Scientist: An arginine on a helix marks this site, hydrogen-bonded to both the loops and the framework of a nanobody. The target is a PqqD family protein of the HPr-rel-A system from Neptunomonas qingdaonensis.

Its sequence is MCLINMVDDSSSVFYSSVINMSTALVSIFDDMAVVHEPECDKVRVLSKSVVTVLDYLNRGNKAEDQMLELIGKYCLSLSVHEKNQDESKAYLQHLIEQGIIKKLHDSL

The starting nanobody is QVQLVESGGGLVQPGRSLRLSCAASGYIFDIYSMAWYRQAPGKQRELVASIYSLGLTDYADSVKGRFTISRDNGKNTVYLQMNSLKPEDTAVYYCNVNYRNYWGQGTQVTVSS

Folding the sequences together gives this model.
Amino acid sequence: MCLINMVDDSSSVFYSSVINMSTALVSIFDDMAVVHEPECDKVRVLSKSVVTVLDYLNRGNKAEDQMLELIGKYCLSLSVHEKNQDESKAYLQHLIEQGIIKKLHDSL
Amino acid sequence: QVQLVESGGGLVQPGRSLRLSCAASGYIFDIYSMAWYRQAPGKQRELVASIYSLGLTDYADSVKGRFTISRDNGKNTVYLQMNSLKPEDTAVYYCNVNYRNYWGQGTQVTVSS
């Protein structure tokens, strides 16, 4: 009973975009995008596939399995039969470390 | 500026179909998704269907298998094909694009016997 505070968070991890794609100013250049956040005057250079992921997140937070599938398919060009989640997990972690996706522990 | 104009709403009997259209005036980069939302009286506006760059689509559970969202390349027009309509689908349907969070004025859909 006294160990009840050891929270099992294995089922309640969600992801959101740090960038508000509804207000960001985006310029497309080949397969890349320049993304300007006017409120904080921050400019980033991102691939179009990453911008697609951010736009997807702009309509609601996503669970990890949804993120890995999306990243695998659109950022890494993995086929539907490829289930190597290690590359997708590493890519997701990279986006988090770059500060463009954030990990949430509460369900929504 | 971008303006969104919905059309195709109306009064129909249960089990029938409607096709909604949303025409965008102005240019929208193809990386921006477009979506249909709906709002029934006394309820919060809810996401119904989204269409993303590269053709990915997403649907609310309540409409999966009955509604289909599609996009006409080069015209910035989005459609919502609504089949097997139910009274629960009665709402004002709004078109939205993530670019500058533009919204249309809405079109009324009423499903009643």

Numbering runs sequentially along each chain, not by an antibody scheme. How do the two meet?

Colleague: That arginine is target R59, and binder S33, Y37 and N96 bond to it. Binder N98 reaches target D55 and N58 nearby. Every structure and outcome here is a computer prediction, not a measurement.

Scientist: Binder A35, in CDR1, rests against target R59. What does A35L do?

Colleague: It is expected to hurt. Leucine only grazes the arginine, which loses its hydrogen bonds to binder S33 and Y37. New bonds appear, including one from binder S50, but apparently do not compensate.

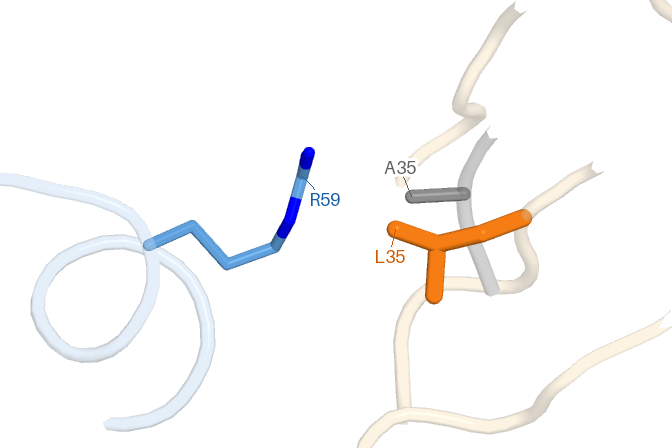
A35L beside target R59, with the old side chain gray, the new one orange and target residues blue. These views use one predicted model apiece and draw its polar contacts as dashes; the text goes by what most predictions agree on, which may be fewer bonds.

Scientist: In CDR2, Y52 lies against target D55, Y56 and R59. What about Y52H?

Colleague: That is predicted to destabilize the complex greatly, and no reliable pose emerges. The smaller, more polar ring probably cannot cover the same stretch of helix.

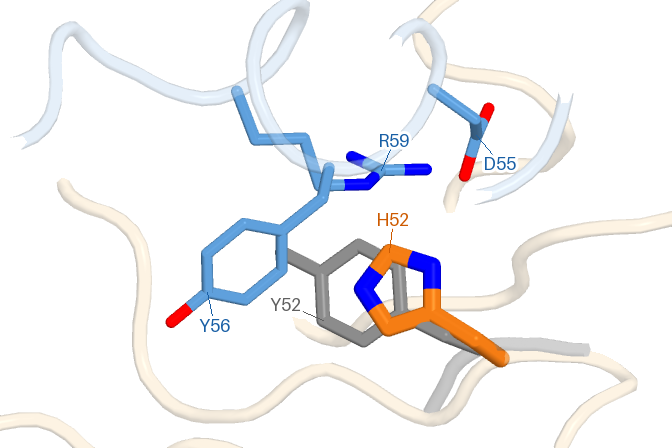
Y52H overlaid on the earlier pose, with target D55, Y56 and R59.

Scientist: N98, in CDR3, hydrogen-bonds to target D55 and N58, and through its backbone to S22. And N98H?

Colleague: This design is far less likely to bind, by the model. Its placement is uncertain, but a ring may not fit where the amide makes those bonds.

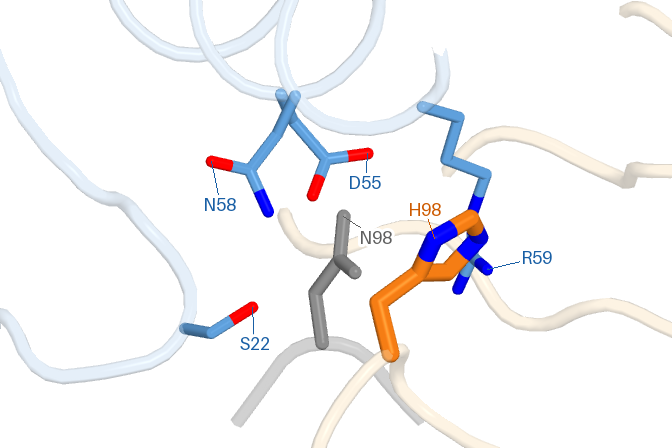
N98H overlaid on the earlier pose, with target S22, D55, N58 and R59.

Scientist: Its neighbor Y99 only brushes target S22. How does Y99R fare?

Colleague: It is computed to be very unfavorable, with no dependable pose. The old contact hardly explains that, though a positive charge near target R59 could be repelled.

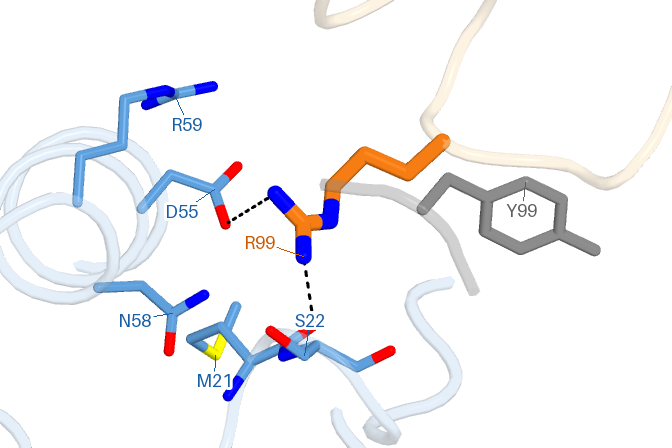
Y99R with target M21, S22, D55, N58 and R59.

Scientist: Binder S33 bonds to target D55 and R59 through both side chain and backbone. What of S33Y?

Colleague: It is predicted to be very harmful. The binder finds no convincing position, probably because tyrosine is too large for a place so near the helix.

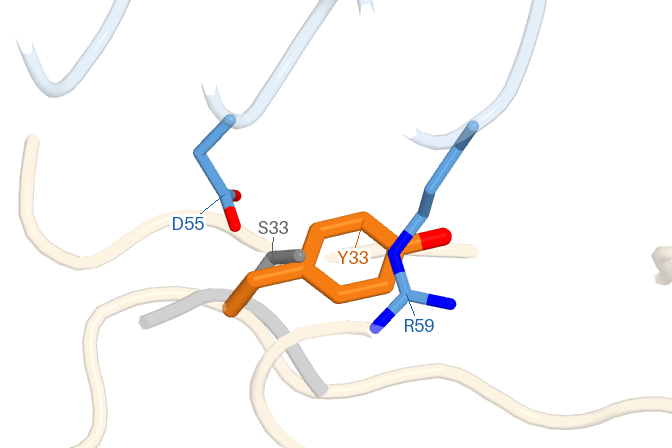
S33Y overlaid on the earlier pose, with target D55 and R59.

Scientist: N101, in CDR3, scarcely meets target S22. Does N101Y matter?

Colleague: It is predicted to be harmless, without real benefit, and is not kept. The ring settles against target S22 and T23, so more contact with that loop seems to add little.

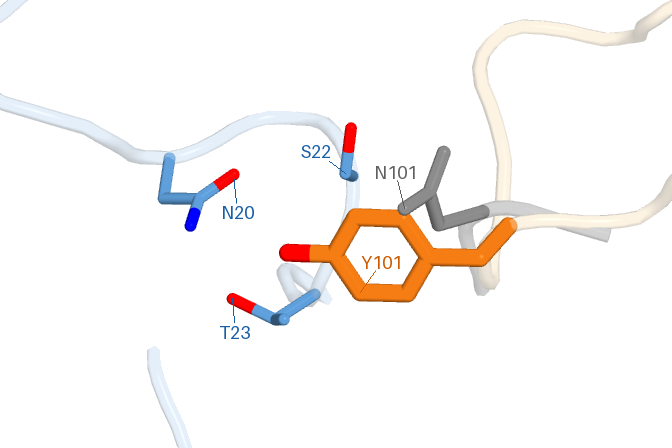
N101Y with target N20, S22 and T23.

Scientist: D58, in CDR2, just reaches target Y56. What happens with D58E?

Colleague: The substitution is computed to be neutral, so the starting nanobody remains the working design. The longer glutamate leans on that tyrosine and hydrogen-bonds to it, perhaps merely replacing bonds to water.

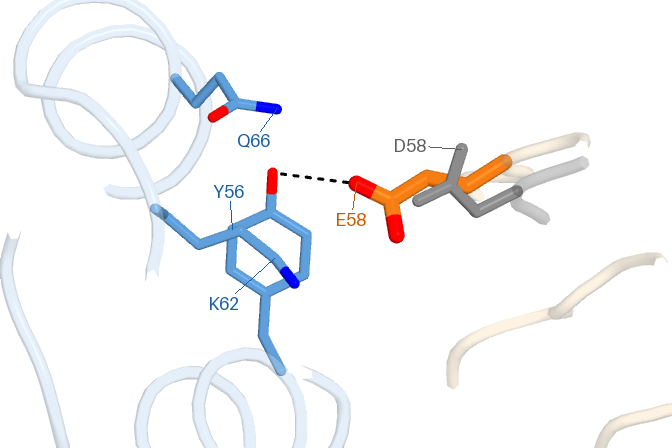
D58E with target Y56, K62 and Q66.

Scientist: Y32, in CDR1, lightly touches target M21, A24, V26 and D55. And Y32W?

Colleague: That is predicted to stabilize the complex, and it enters the working design. Tryptophan packs against target M21, V26 and D55, its larger ring probably filling this partly hydrophobic patch better. Elsewhere, binder L54 gains contact with target K73, and target S22 gains a hydrogen bond from binder N98 while losing its backbone bond to R100.

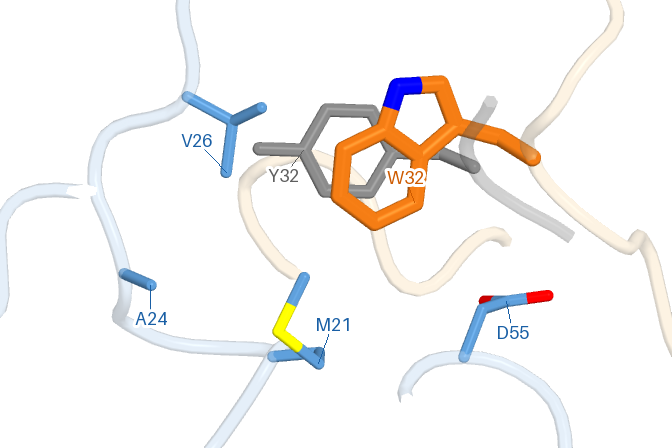
Y32W with target M21, A24, V26 and D55.

Scientist: Binder S50, in CDR2, grazes target R59. What does S50N bring?

Colleague: It is expected to hurt badly. Asparagine does press on the arginine and bond to it, but binder I31, A35 and L54 lose packing contacts. Making room for the amide may disturb the wider fit.

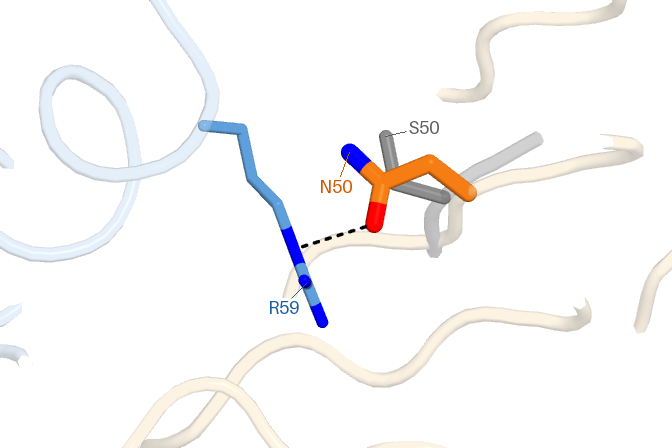
S50N beside target R59.

Scientist: With W32 in place, binder D58 skims target Y56 and K62. How does D58E do here?

Colleague: Predicted binding is essentially unchanged, and aspartate stays. Glutamate bonds to the tyrosine and forms a salt bridge with the lysine, but the cost of desolvating and ordering flexible side chains may cancel the gain.

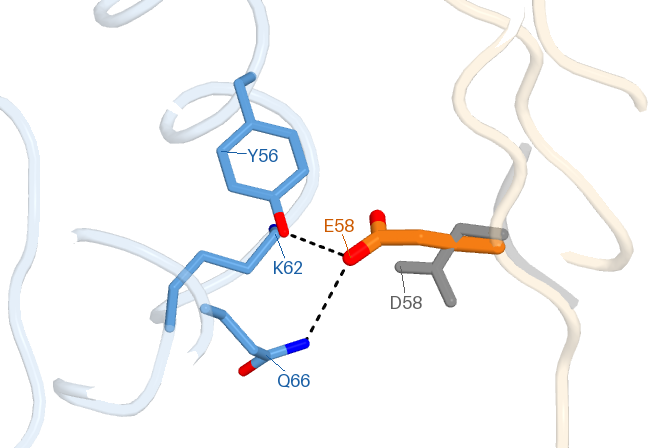
D58E in the W32 design, with target Y56, K62 and Q66.

Scientist: And A35L in this background, where the alanine still sits against target R59?

Colleague: It is computed to be strongly unfavorable, and the pose becomes unreliable. Leucine presumably crowds the arginine and its partners.

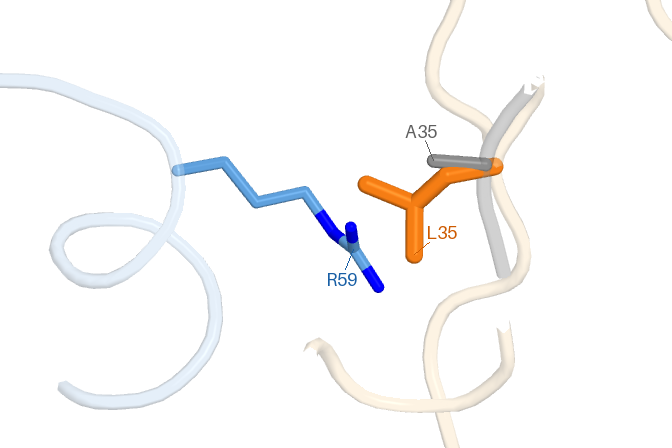
A35L overlaid on the earlier W32 pose, with target R59.

Scientist: S53, in CDR2, makes only faint contact with target T52 and Y74. What about S53L?

Colleague: This one is expected to help, and it joins W32 in the working design. The binder shifts, with leucine lying against target K48 and V51 and its backbone bonding to T52. Binder D30 takes over from F29 and I31 at target I28, and binder S50 now bonds to target R59. Burying leucine against valine and the lysine's hydrocarbon stem is a plausible reason, though the rearrangement may contribute.

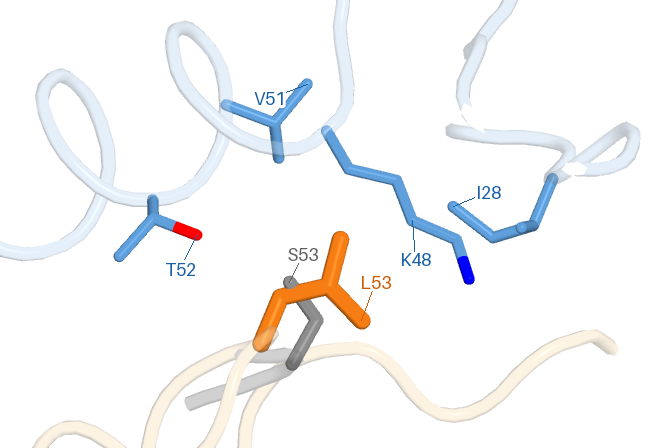
S53L with target I28, K48, V51 and T52, the old binder overlaid on the new pose.

Scientist: Binder N98 now only brushes target S22. What does N98S do?

Colleague: By the model, binding becomes much less likely. Serine bonds to target D55, but the binder moves again, undoing D30's hold on target I28 and S50's bond to target R59. Asparagine may support the CDR3 shape even when it touches little.

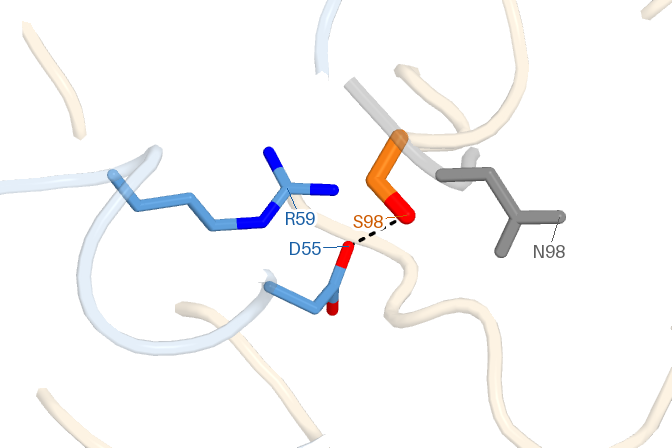
N98S with target D55 and R59, the old binder overlaid on the new pose.

Scientist: Binder A35 now has just a glancing contact with target R59. How about A35Y?

Colleague: It is predicted to destabilize the complex severely. The ring packs against the arginine, which loses its hydrogen bonds to binder S33 and S50. As with leucine, bulk here seems to displace more useful polar partners.

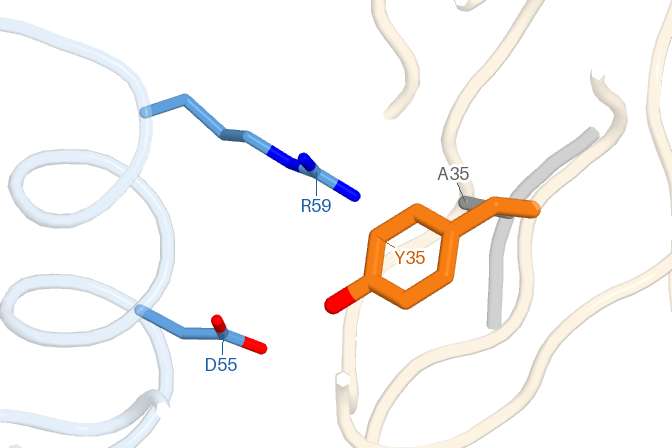
A35Y with target D55 and R59.

Scientist: Binder D58 sits at the fringe of target Y56. And D58T?

Colleague: That is predicted to be very harmful. Threonine makes no lasting contact with the target, and the contacts do not explain so large an effect. Since glutamate is tolerated in earlier designs, the negative charge may matter, or threonine's branching may be unsuitable.

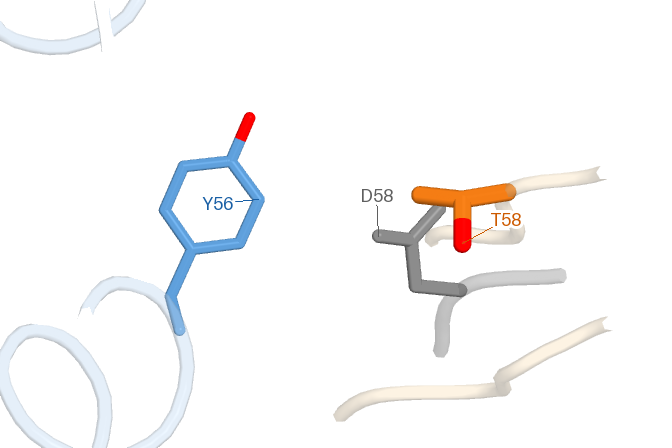
D58T beside target Y56.

Scientist: Binder Y99 now lies against target M21, S22, D55, N58 and R59, and hydrogen-bonds to D55, N58 and R59. What about Y99F?

Colleague: Removing the hydroxyl is computed to be highly unfavorable. The ring still meets target D55 and R59, but its hydrogen bonds vanish, and binder S33 and Y37 lose theirs to the arginine too. Binder R100 gains contacts on the target's loop, to little apparent effect. The hydroxyl probably organizes this polar network.

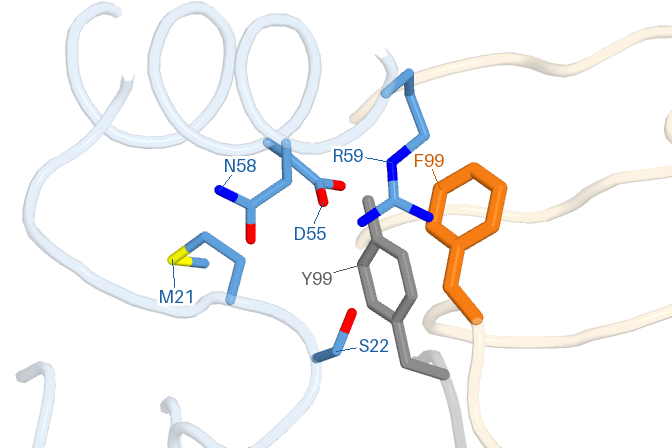
Y99F with target M21, S22, D55, N58 and R59.

Scientist: Binder S50 both touches target R59 and bonds to it. What does S50E give?

Colleague: It is expected to hurt greatly, and no trustworthy pose results. Despite the complementary charge, glutamate is probably too large for this spot, as asparagine seems to be.

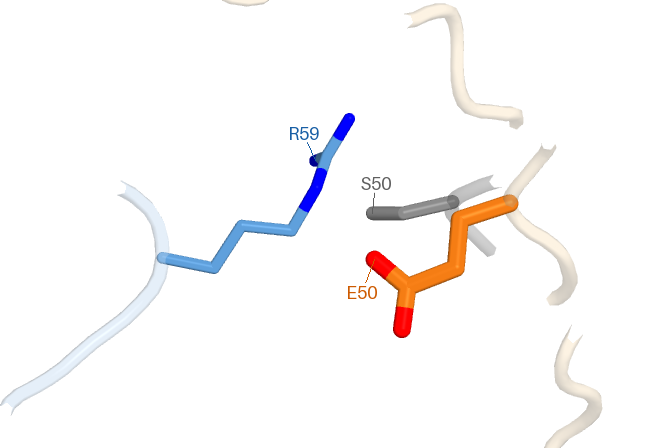
S50E beside target R59.

Scientist: Which design comes out best overall?

Colleague: Y32W+S53L, which has a confidently modelled interface and is predicted to be far more likely to bind than the start.

Its sequence is QVQLVESGGGLVQPGRSLRLSCAASGYIFDIWSMAWYRQAPGKQRELVASIYLLGLTDYADSVKGRFTISRDNGKNTVYLQMNSLKPEDTAVYYCNVNYRNYWGQGTQVTVSS

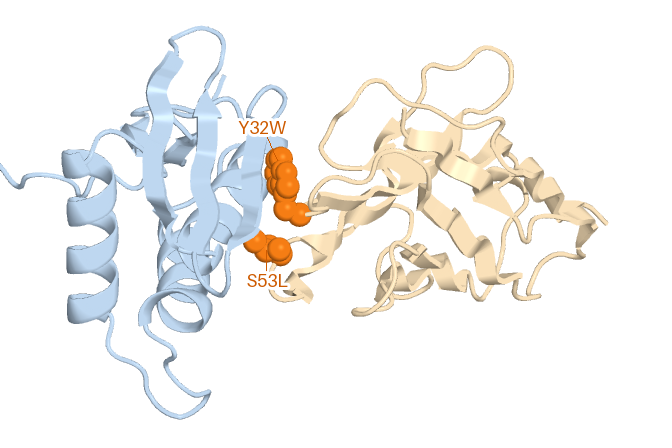
The whole final complex, with the target pale blue, the binder pale orange and the Y32W+S53L side chains as orange spheres.

Scientist: So what does this target want from a binder?

Colleague: The predictions favor a polar center with hydrophobic packing beside it. Around target D55, N58 and R59, they favor hydroxyls: small serines at binder positions 33 and 50 and tyrosine at 99, with framework Y37 also bonding to the arginine and the Y52 ring covering the helix. On the flanks, they favor tryptophan at binder position 32 against target M21 and V26, and leucine at 53 against target K48 and V51. Binder L54 and L56 add packing around target Y74, while binder D30 and R100 bond to the target's backbone, though these positions are untested.

They also favor keeping binder N98 and an acidic residue at 58, however little these touch. They disfavor larger side chains at binder positions 33, 35 and 50, and replacing Y52 or Y99. An added contact is not expected to help if it costs target R59 its hydrogen-bond partners.